# Side-chain changes in a minibinder against a MarR family regulator

The target is a DNA-binding MarR family transcriptional regulator from Hyphomicrobiales.

Target sequence: MDHPLPVPTPQLGFMLVDAGRLYRARMDGAFEHAGLGLTPGEARALAYVNIHRGLRQTALAEKMSVEPMTLVGFLDRLEGLGLVVRESDPTDRRAKIVVLTPAAQPYLEGVELAASKVRADATRGFSDEERAQLRDFLDRIRGNLARECMSREGASRETRTKEARR

Starting binder sequence: MSLKEVAELLKKGDYEKAKEEFLKLLKKYWKDPDAYQKFVEGLSDIVYEMYEEGTFTISVNKALNQIWYEIFKQVKEEAEKQ

Predicted structure:
Amino acid sequence: MDHPLPVPTPQLGFMLVDAGRLYRARMDGAFEHAGLGLTPGEARALAYVNIHRGLRQTALAEKMSVEPMTLVGFLDRLEGLGLVVRESDPTDRRAKIVVLTPAAQPYLEGVELAASKVRADATRGFSDEERAQLRDFLDRIRGNLARECMSREGASRETRTKEARR
Amino acid sequence: MSLKEVAELLKKGDYEKAKEEFLKLLKKYWKDPDAYQKFVEGLSDIVYEMYEEGTFTISVNKALNQIWYEIFKQVKEEAEKQ
Repeated sequence: MDHPLPVPTPQLGFMLVDAGRLYRARMDGAFEHAGLGLTPGEARALAYVNIHRGLRQTALAEKMSVEPMTLVGFLDRLEGLGLVVRESDPTDRRAKIVVLTPAAQPYLEGVELAASKVRADATRGFSDEERAQLRDFLDRIRGNLARECMSREGASRETRTKEARR
Repeated sequence: MSLKEVAELLKKGDYEKAKEEFLKLLKKYWKDPDAYQKFVEGLSDIVYEMYEEGTFTISVNKALNQIWYEIFKQVKEEAEKQ
């Protein structure tokens, strides 16, 4: 019996990867055109520090999905402009924590303007409820994928999941 | 005071009290790496929530950055005296 093959439904995983790639490309373009004298990588690093305060440099590189030495280059430039400082962690002298300076404020405003436009474009036509649901679903996906299977300590993982749902 | 309660102070513009409470929380968690990690991740979640609500205004962002800069510097300087 010869049946037509069903038209494949786009898989969620492919859609996630493709949407993320397109989002990153639009964000980089927006940063490049923001007129701040920063490369897209430098602008992205500044934006990440503005969201993730107090992170060690290595954790920040992980959040950005860049190699640690690549992030060092971004931070060297940002520190040279007086926009960040790197401080030693008192409990681990080998770790550096990235802290914004007050001079970063006008740059952050320009970075935020560029980033907010991309966010608005990406969800154009969504209701407030749809945006909230999408954020919740994406956060739950991130939580599931970040969890190590062999160390399922319920308290810390459950706490993070509960915080994401609020 | 919890991070959520401190975030409400930021939204109301009560930056001096917000700074005092952030400092207490930082001092509480600073020396325990696991607690510190959860604390800074919680702060990131609060910032994301304020973005989504439309309450992470230019003024709130500026205040939070100034507060963090000042309290982090203070805790580090106090730790170096010991």

Every structure and outcome described here is computed, and none comes from a binding experiment.

## E52→P + K62→D

Predicted affinity falls sharply relative to the starting design, and no reliable complex is modelled. The binder's E52 forms a salt bridge with target R135, and its K62 rests against target Q105. Proline may distort the binder's third helix, while aspartate reverses a charge on the fourth.

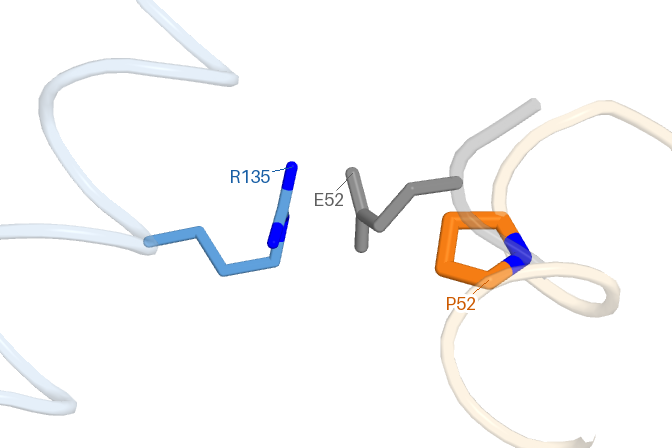
E52→P overlaid on the earlier pose beside target R135, with the old side chain gray, the new one orange and target residues blue. Each close-up shows one of several predicted models, with close polar atoms joined by dashes; only those that persist from model to model count as bonds in the text.

## E52→N + L64→D

This pair is expected to reduce affinity greatly, again leaving the binding mode uncertain. Asparagine lacks the charge that pairs with target R135, and aspartate removes the hydrophobic surface that binder L64 lays against target R53. Either could be responsible.

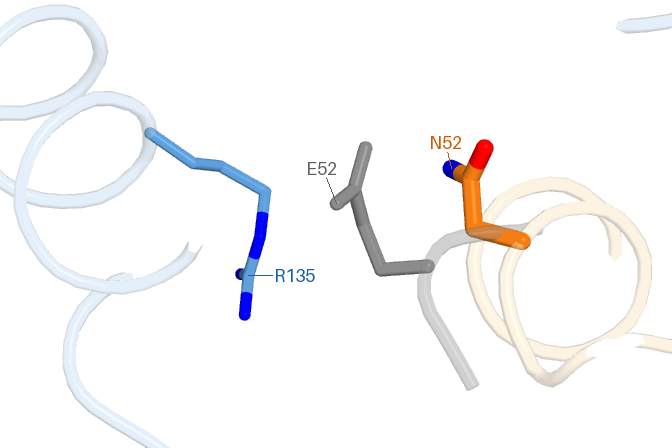
E52→N overlaid on the earlier pose, with target R135.

## N65→W + Q66→L

The step is computed to be unfavorable. Binder N65 hydrogen-bonds to target N50 and R53, whereas tryptophan instead lies against target L100, T101 and P102. Position 66 loses its marginal touch on P102. Added bulk seems a poor substitute for the polar contacts.

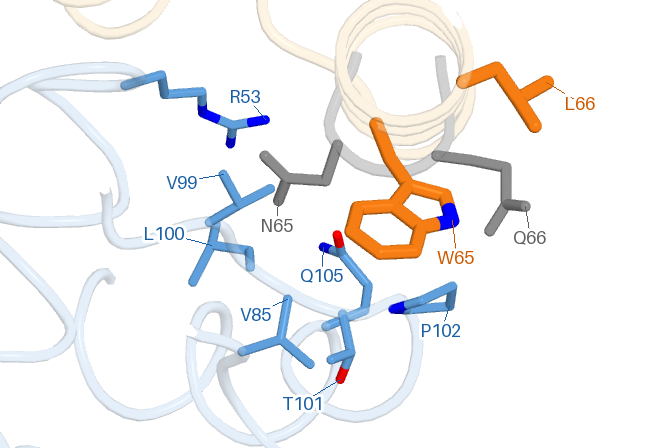
N65→W + Q66→L among target R53, L100, T101 and P102.

## Y36→R + W68→H

Predicted affinity rises, and this variant becomes the current lead. In the third helix, binder R36 gives up tyrosine's contacts with target G54 and I97 to reach a loop, forming a salt bridge with target D89 and leaning on P90. Binder H68 keeps tryptophan's contact with target R53 and exchanges G54 for V99. The charge pairing is a plausible benefit, although the two changes are not separated.

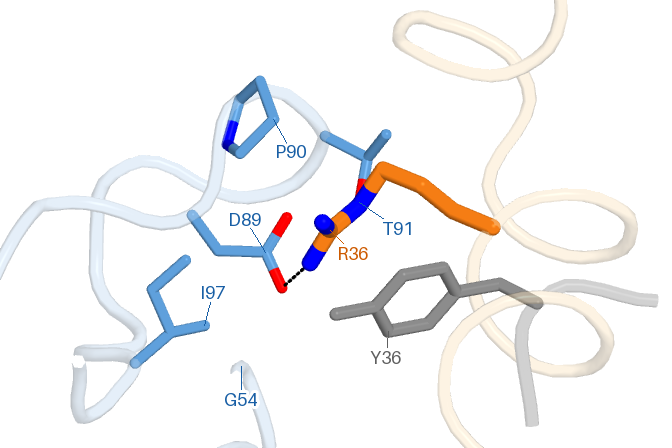
Y36→R with target G54, D89, P90 and I97.

## N65→E + Y69→M

A steep fall in predicted affinity follows, with no dependable placement of the binder. In the current lead, N65 hydrogen-bonds to target R53 and Q105, and Y69 covers target T101 and P102. Glutamate cannot donate hydrogen bonds as an amide does, and methionine lacks the flat ring.

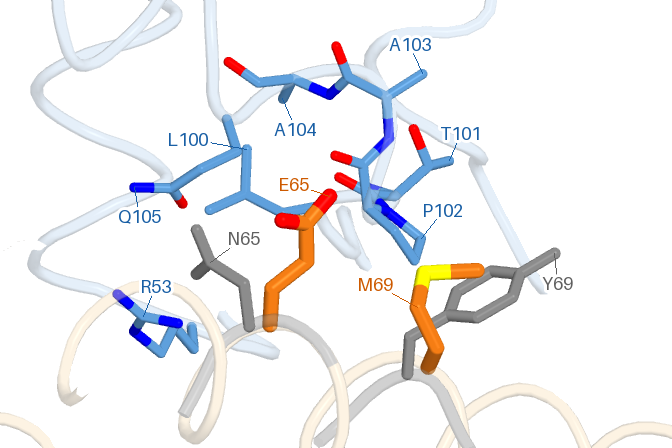
N65→E + Y69→M overlaid on the earlier pose, near target R53, T101, P102 and Q105.

## L43→E + F56→W

These changes are computed to be strongly unfavorable. Binder L43 lies against target R53, but glutamate only grazes it despite the complementary charge. Position 56, in a binder loop, stays peripheral with either ring. Binder W30 and R36 also lose target P90, suggesting a wider shift.

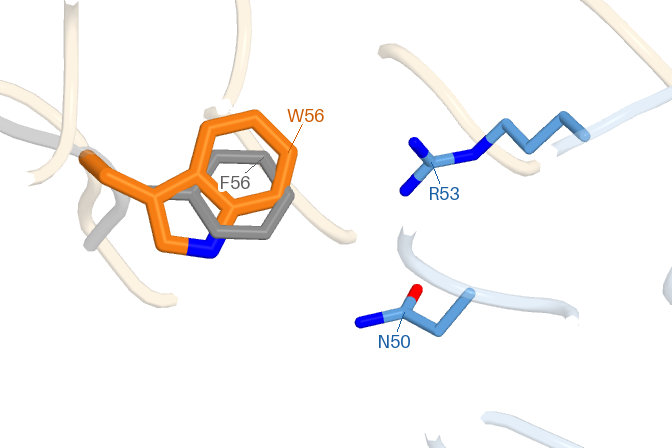
F56→W near target N50 and R53.

## N61→P + K62→I

Predicted affinity drops far below that of the current lead, and the docking becomes unreliable. Proline cannot reproduce the hydrogen bond from binder N61 to target R53 and may disrupt the fourth helix. Isoleucine puts a nonpolar branch beside target Q105.

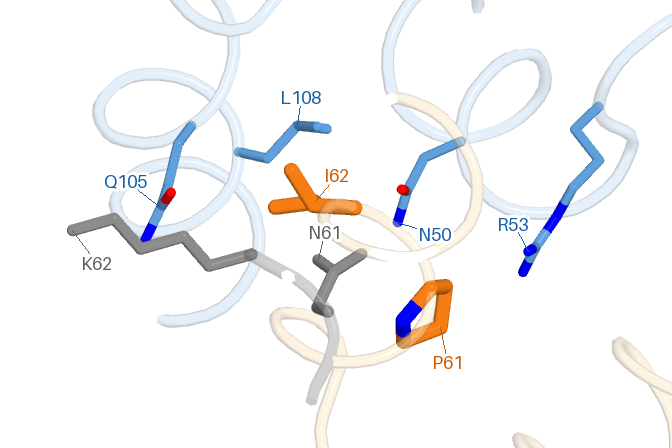
N61→P + K62→I with target N50, R53 and Q105.

## N65→F + K76→N

The model expects a large reduction in affinity and finds no convincing complex. Phenylalanine cannot make the hydrogen bonds of binder N65, and asparagine cannot keep the salt bridge from binder K76 to target E87. Both polar anchors disappear together.

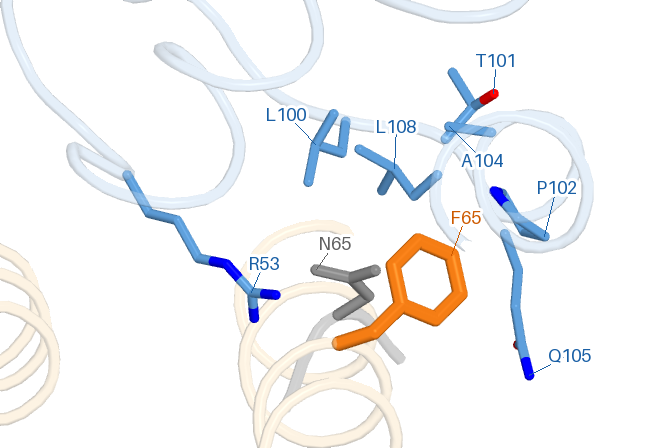
N65→F near target R53, L100 and Q105.

## P33→S + L43→E

This combination is expected to reduce affinity. Binder S33 trades proline's contact with target T91 for hydrogen bonds to target R56 and D89, while E43 again makes little contact with target R53. The decline in both L43→E variants suggests that this position prefers a hydrophobic side chain.

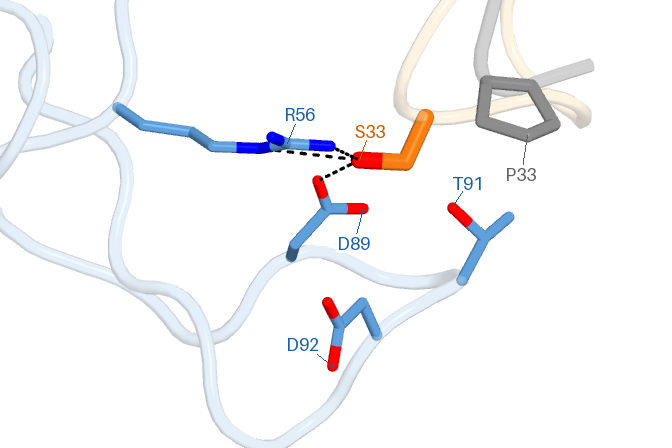
P33→S with target R56, D89 and T91.

## R36→K + Y69→D

Predicted affinity falls heavily, without a trustworthy bound structure. Lysine retains the charge that binder R36 offers target D89, though with less reach. Aspartate removes the ring over target T101 and P102, chemically the more drastic change.

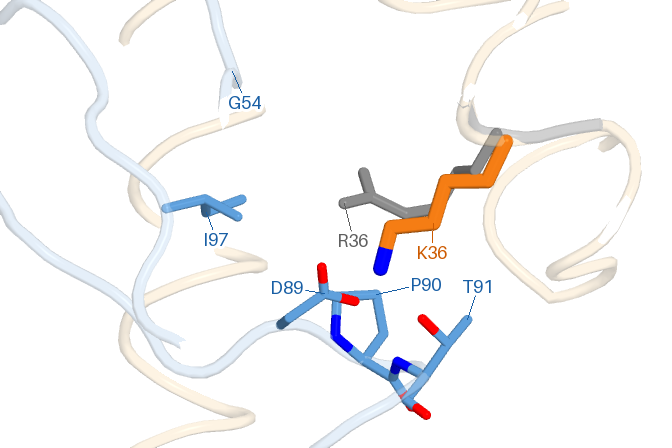
R36→K overlaid on the earlier pose, near target D89 and P90.

## I58→S + N65→E

The result is computed to be highly unfavorable, and the binder's position is unresolved. Serine removes most of the side chain that binder I58 sets against target E109. Glutamate again replaces the amide that bonds to target R53 and Q105, strengthening the suspicion that an acid fits poorly there.

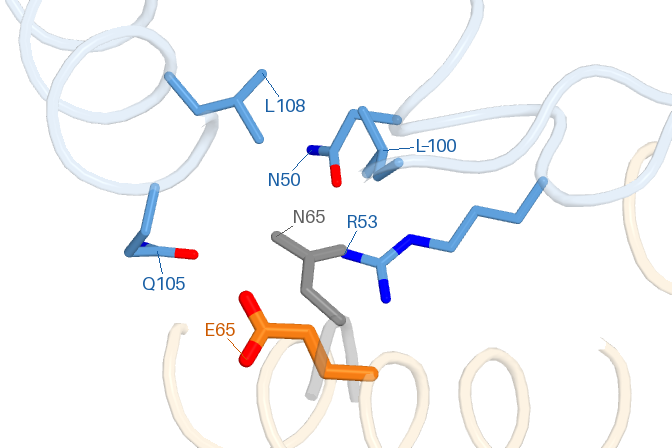
N65→E with target N50, R53 and Q105.

## N61→K + Y69→D

Here too, predicted affinity falls steeply and no credible complex emerges. Lysine brings a positive charge toward target R53, the hydrogen-bond partner of binder N61, and may repel it. The ring over target T101 and P102 is also lost.

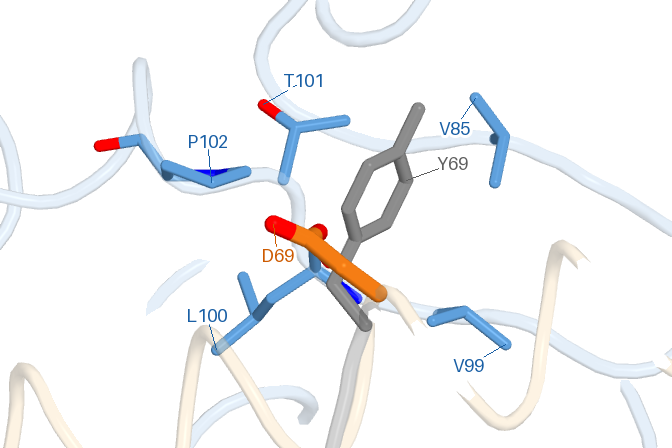
Y69→D overlaid on the earlier pose, near target T101 and P102.

## R36→Y + Y48→F

Predicted affinity falls. The restored binder Y36 regains its hydrogen bond to the backbone of target G54 but lacks the D89 salt bridge. Binder F48 still contacts target I51 and H52, yet without a hydroxyl it cannot hydrogen-bond to H52. The result fits a benefit from R36 without isolating it.

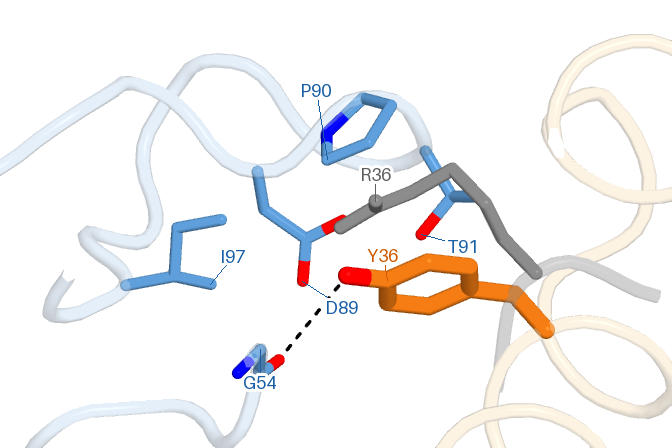
R36→Y with target G54, D89 and T91.

## K62→F + Q66→E

A major reduction in affinity is expected, with no well-defined binding mode. In the current lead, K62 meets target Q105 and Q66 meets target P102. Removing a positive charge and adding a negative one may be costly near acidic target E109.

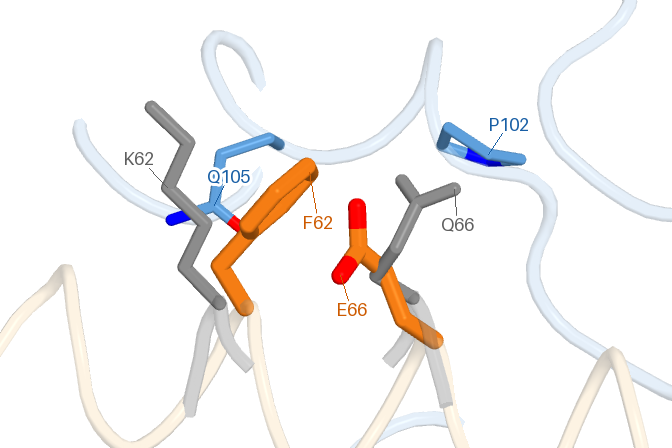
K62→F + Q66→E beside target P102 and Q105.

## K62→R + K73→M

This step is expected to enhance affinity, and both changes join R36 and H68 in the current lead. Binder R62 preserves the contact with target Q105 and adds a salt bridge to target E109, probably through arginine's longer reach. M73 only brushes target V85 and E87, where lysine had no persistent contact. Arginine is the likelier contributor, though it is not tested alone.

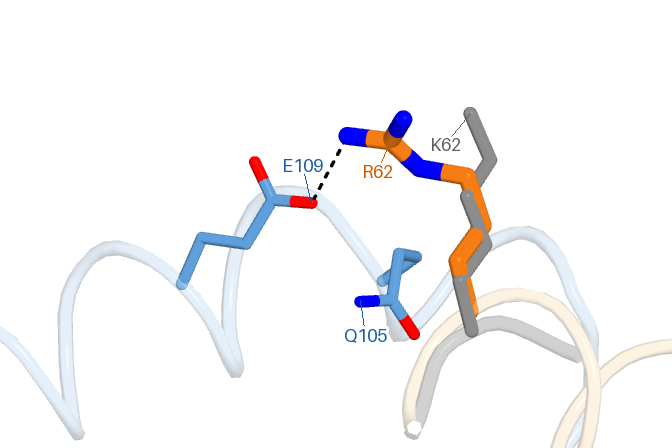
K62→R with target Q105 and E109.

## E52→D + L64→I

Despite conservative chemistry, the pair is computed to be very unfavorable. The shorter binder D52 loses the salt bridge and scarcely reaches target R135, while I64 still meets target R53. Binder W30, P33 and R36 lose contacts with target P90 and T91, so the cost may extend beyond the changed sites.

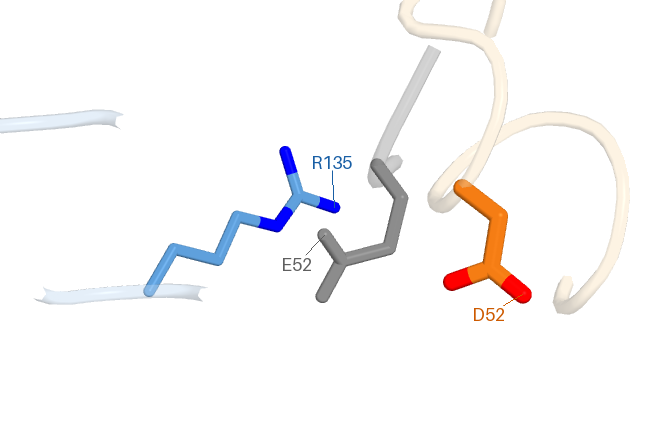
E52→D beside target R135.

## I58→V + L64→Q

Predicted affinity again falls substantially. Binder V58 is smaller than isoleucine and only skims target E109. Q64 keeps the contact with target R53 but makes it more polar, and binder R36 loses target P90. These modest differences do not fully explain so large a fall.

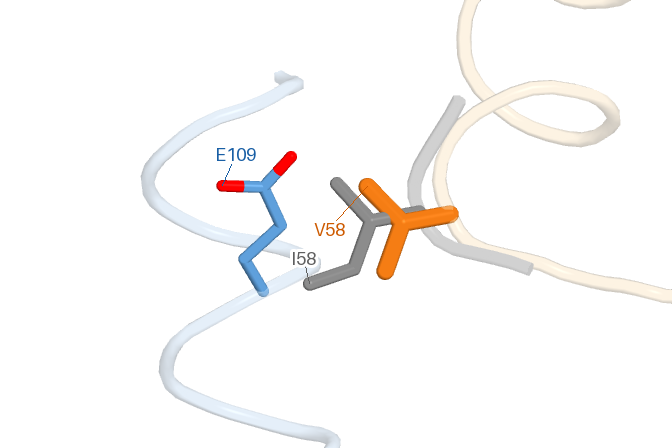
I58→V beside target E109.

## V40→A + E52→F

Predicted affinity is essentially unchanged, so the current lead is retained. Binder A40 keeps valine's contacts with target G54 and L55. F52 loses the salt bridge but hydrogen-bonds to target R135 through its backbone and rests against target D139. The salt bridge therefore appears replaceable, at least alongside A40.

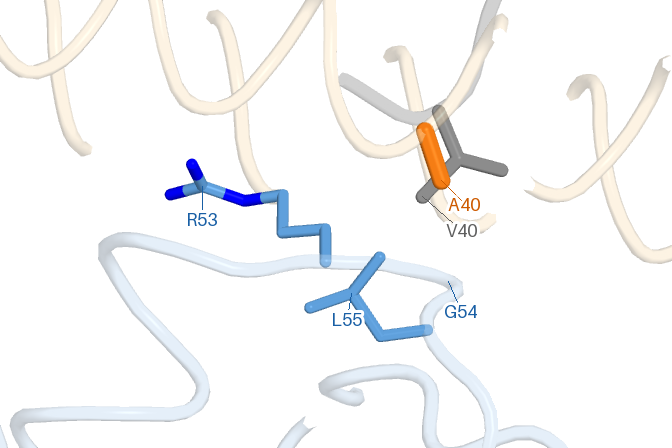
V40→A with target R53, G54 and L55.

## The final design and what the target favors

The best design carries Y36→R + K62→R + W68→H + K73→M. Its predicted affinity is far above that of the starting design, and its interface is modelled with confidence.

Final binder sequence: MSLKEVAELLKKGDYEKAKEEFLKLLKKYWKDPDARQKFVEGLSDIVYEMYEEGTFTISVNRALNQIHYEIFMQVKEEAEKQ

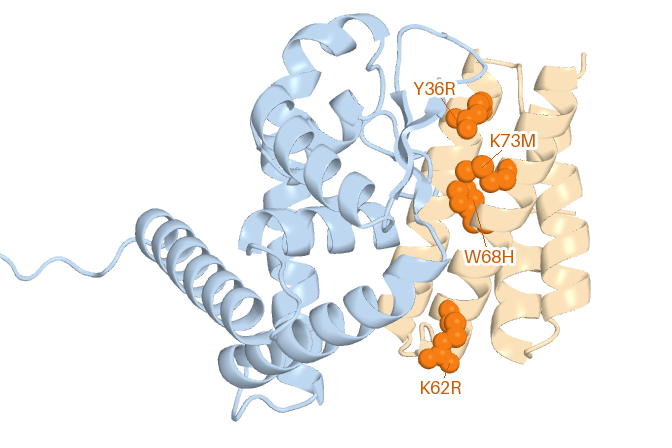
The final complex, with the target pale blue, the binder pale orange and the changed side chains as orange spheres.

The predictions favor a binder whose third and fourth helices surround target R53 and its neighbors. Because the changes come in pairs, each positional preference is an inference. Around R53, the favored binder residues are leucines at 43 and 64 and small neutral amides at 61 and 65, with histidine accommodated at 68. In the final model, N65 bonds to target T101 and Q105. Binder Y69 supplies a ring over target T101 and P102, and I58 supplies bulk against target E109. Binder S44 at target H52, Y51 at E112 and F72 at I97 and V99 also carry the interface but are never varied.

Long basic side chains appear to suit the acidic edges, with binder R62 pairing with target E109 and K76 with target E87. Arginine is also favored at binder position 36, although the final model shows it against target P90 without the earlier D89 salt bridge. Near target R135, binder position 52 accepts glutamate or, alongside A40, phenylalanine.

The predictions argue against prolines at binder positions 52 and 61, short polar residues at 52, acids at 43, 64, 65 and 69, large rings at 65, and loss of the positive charge at 62.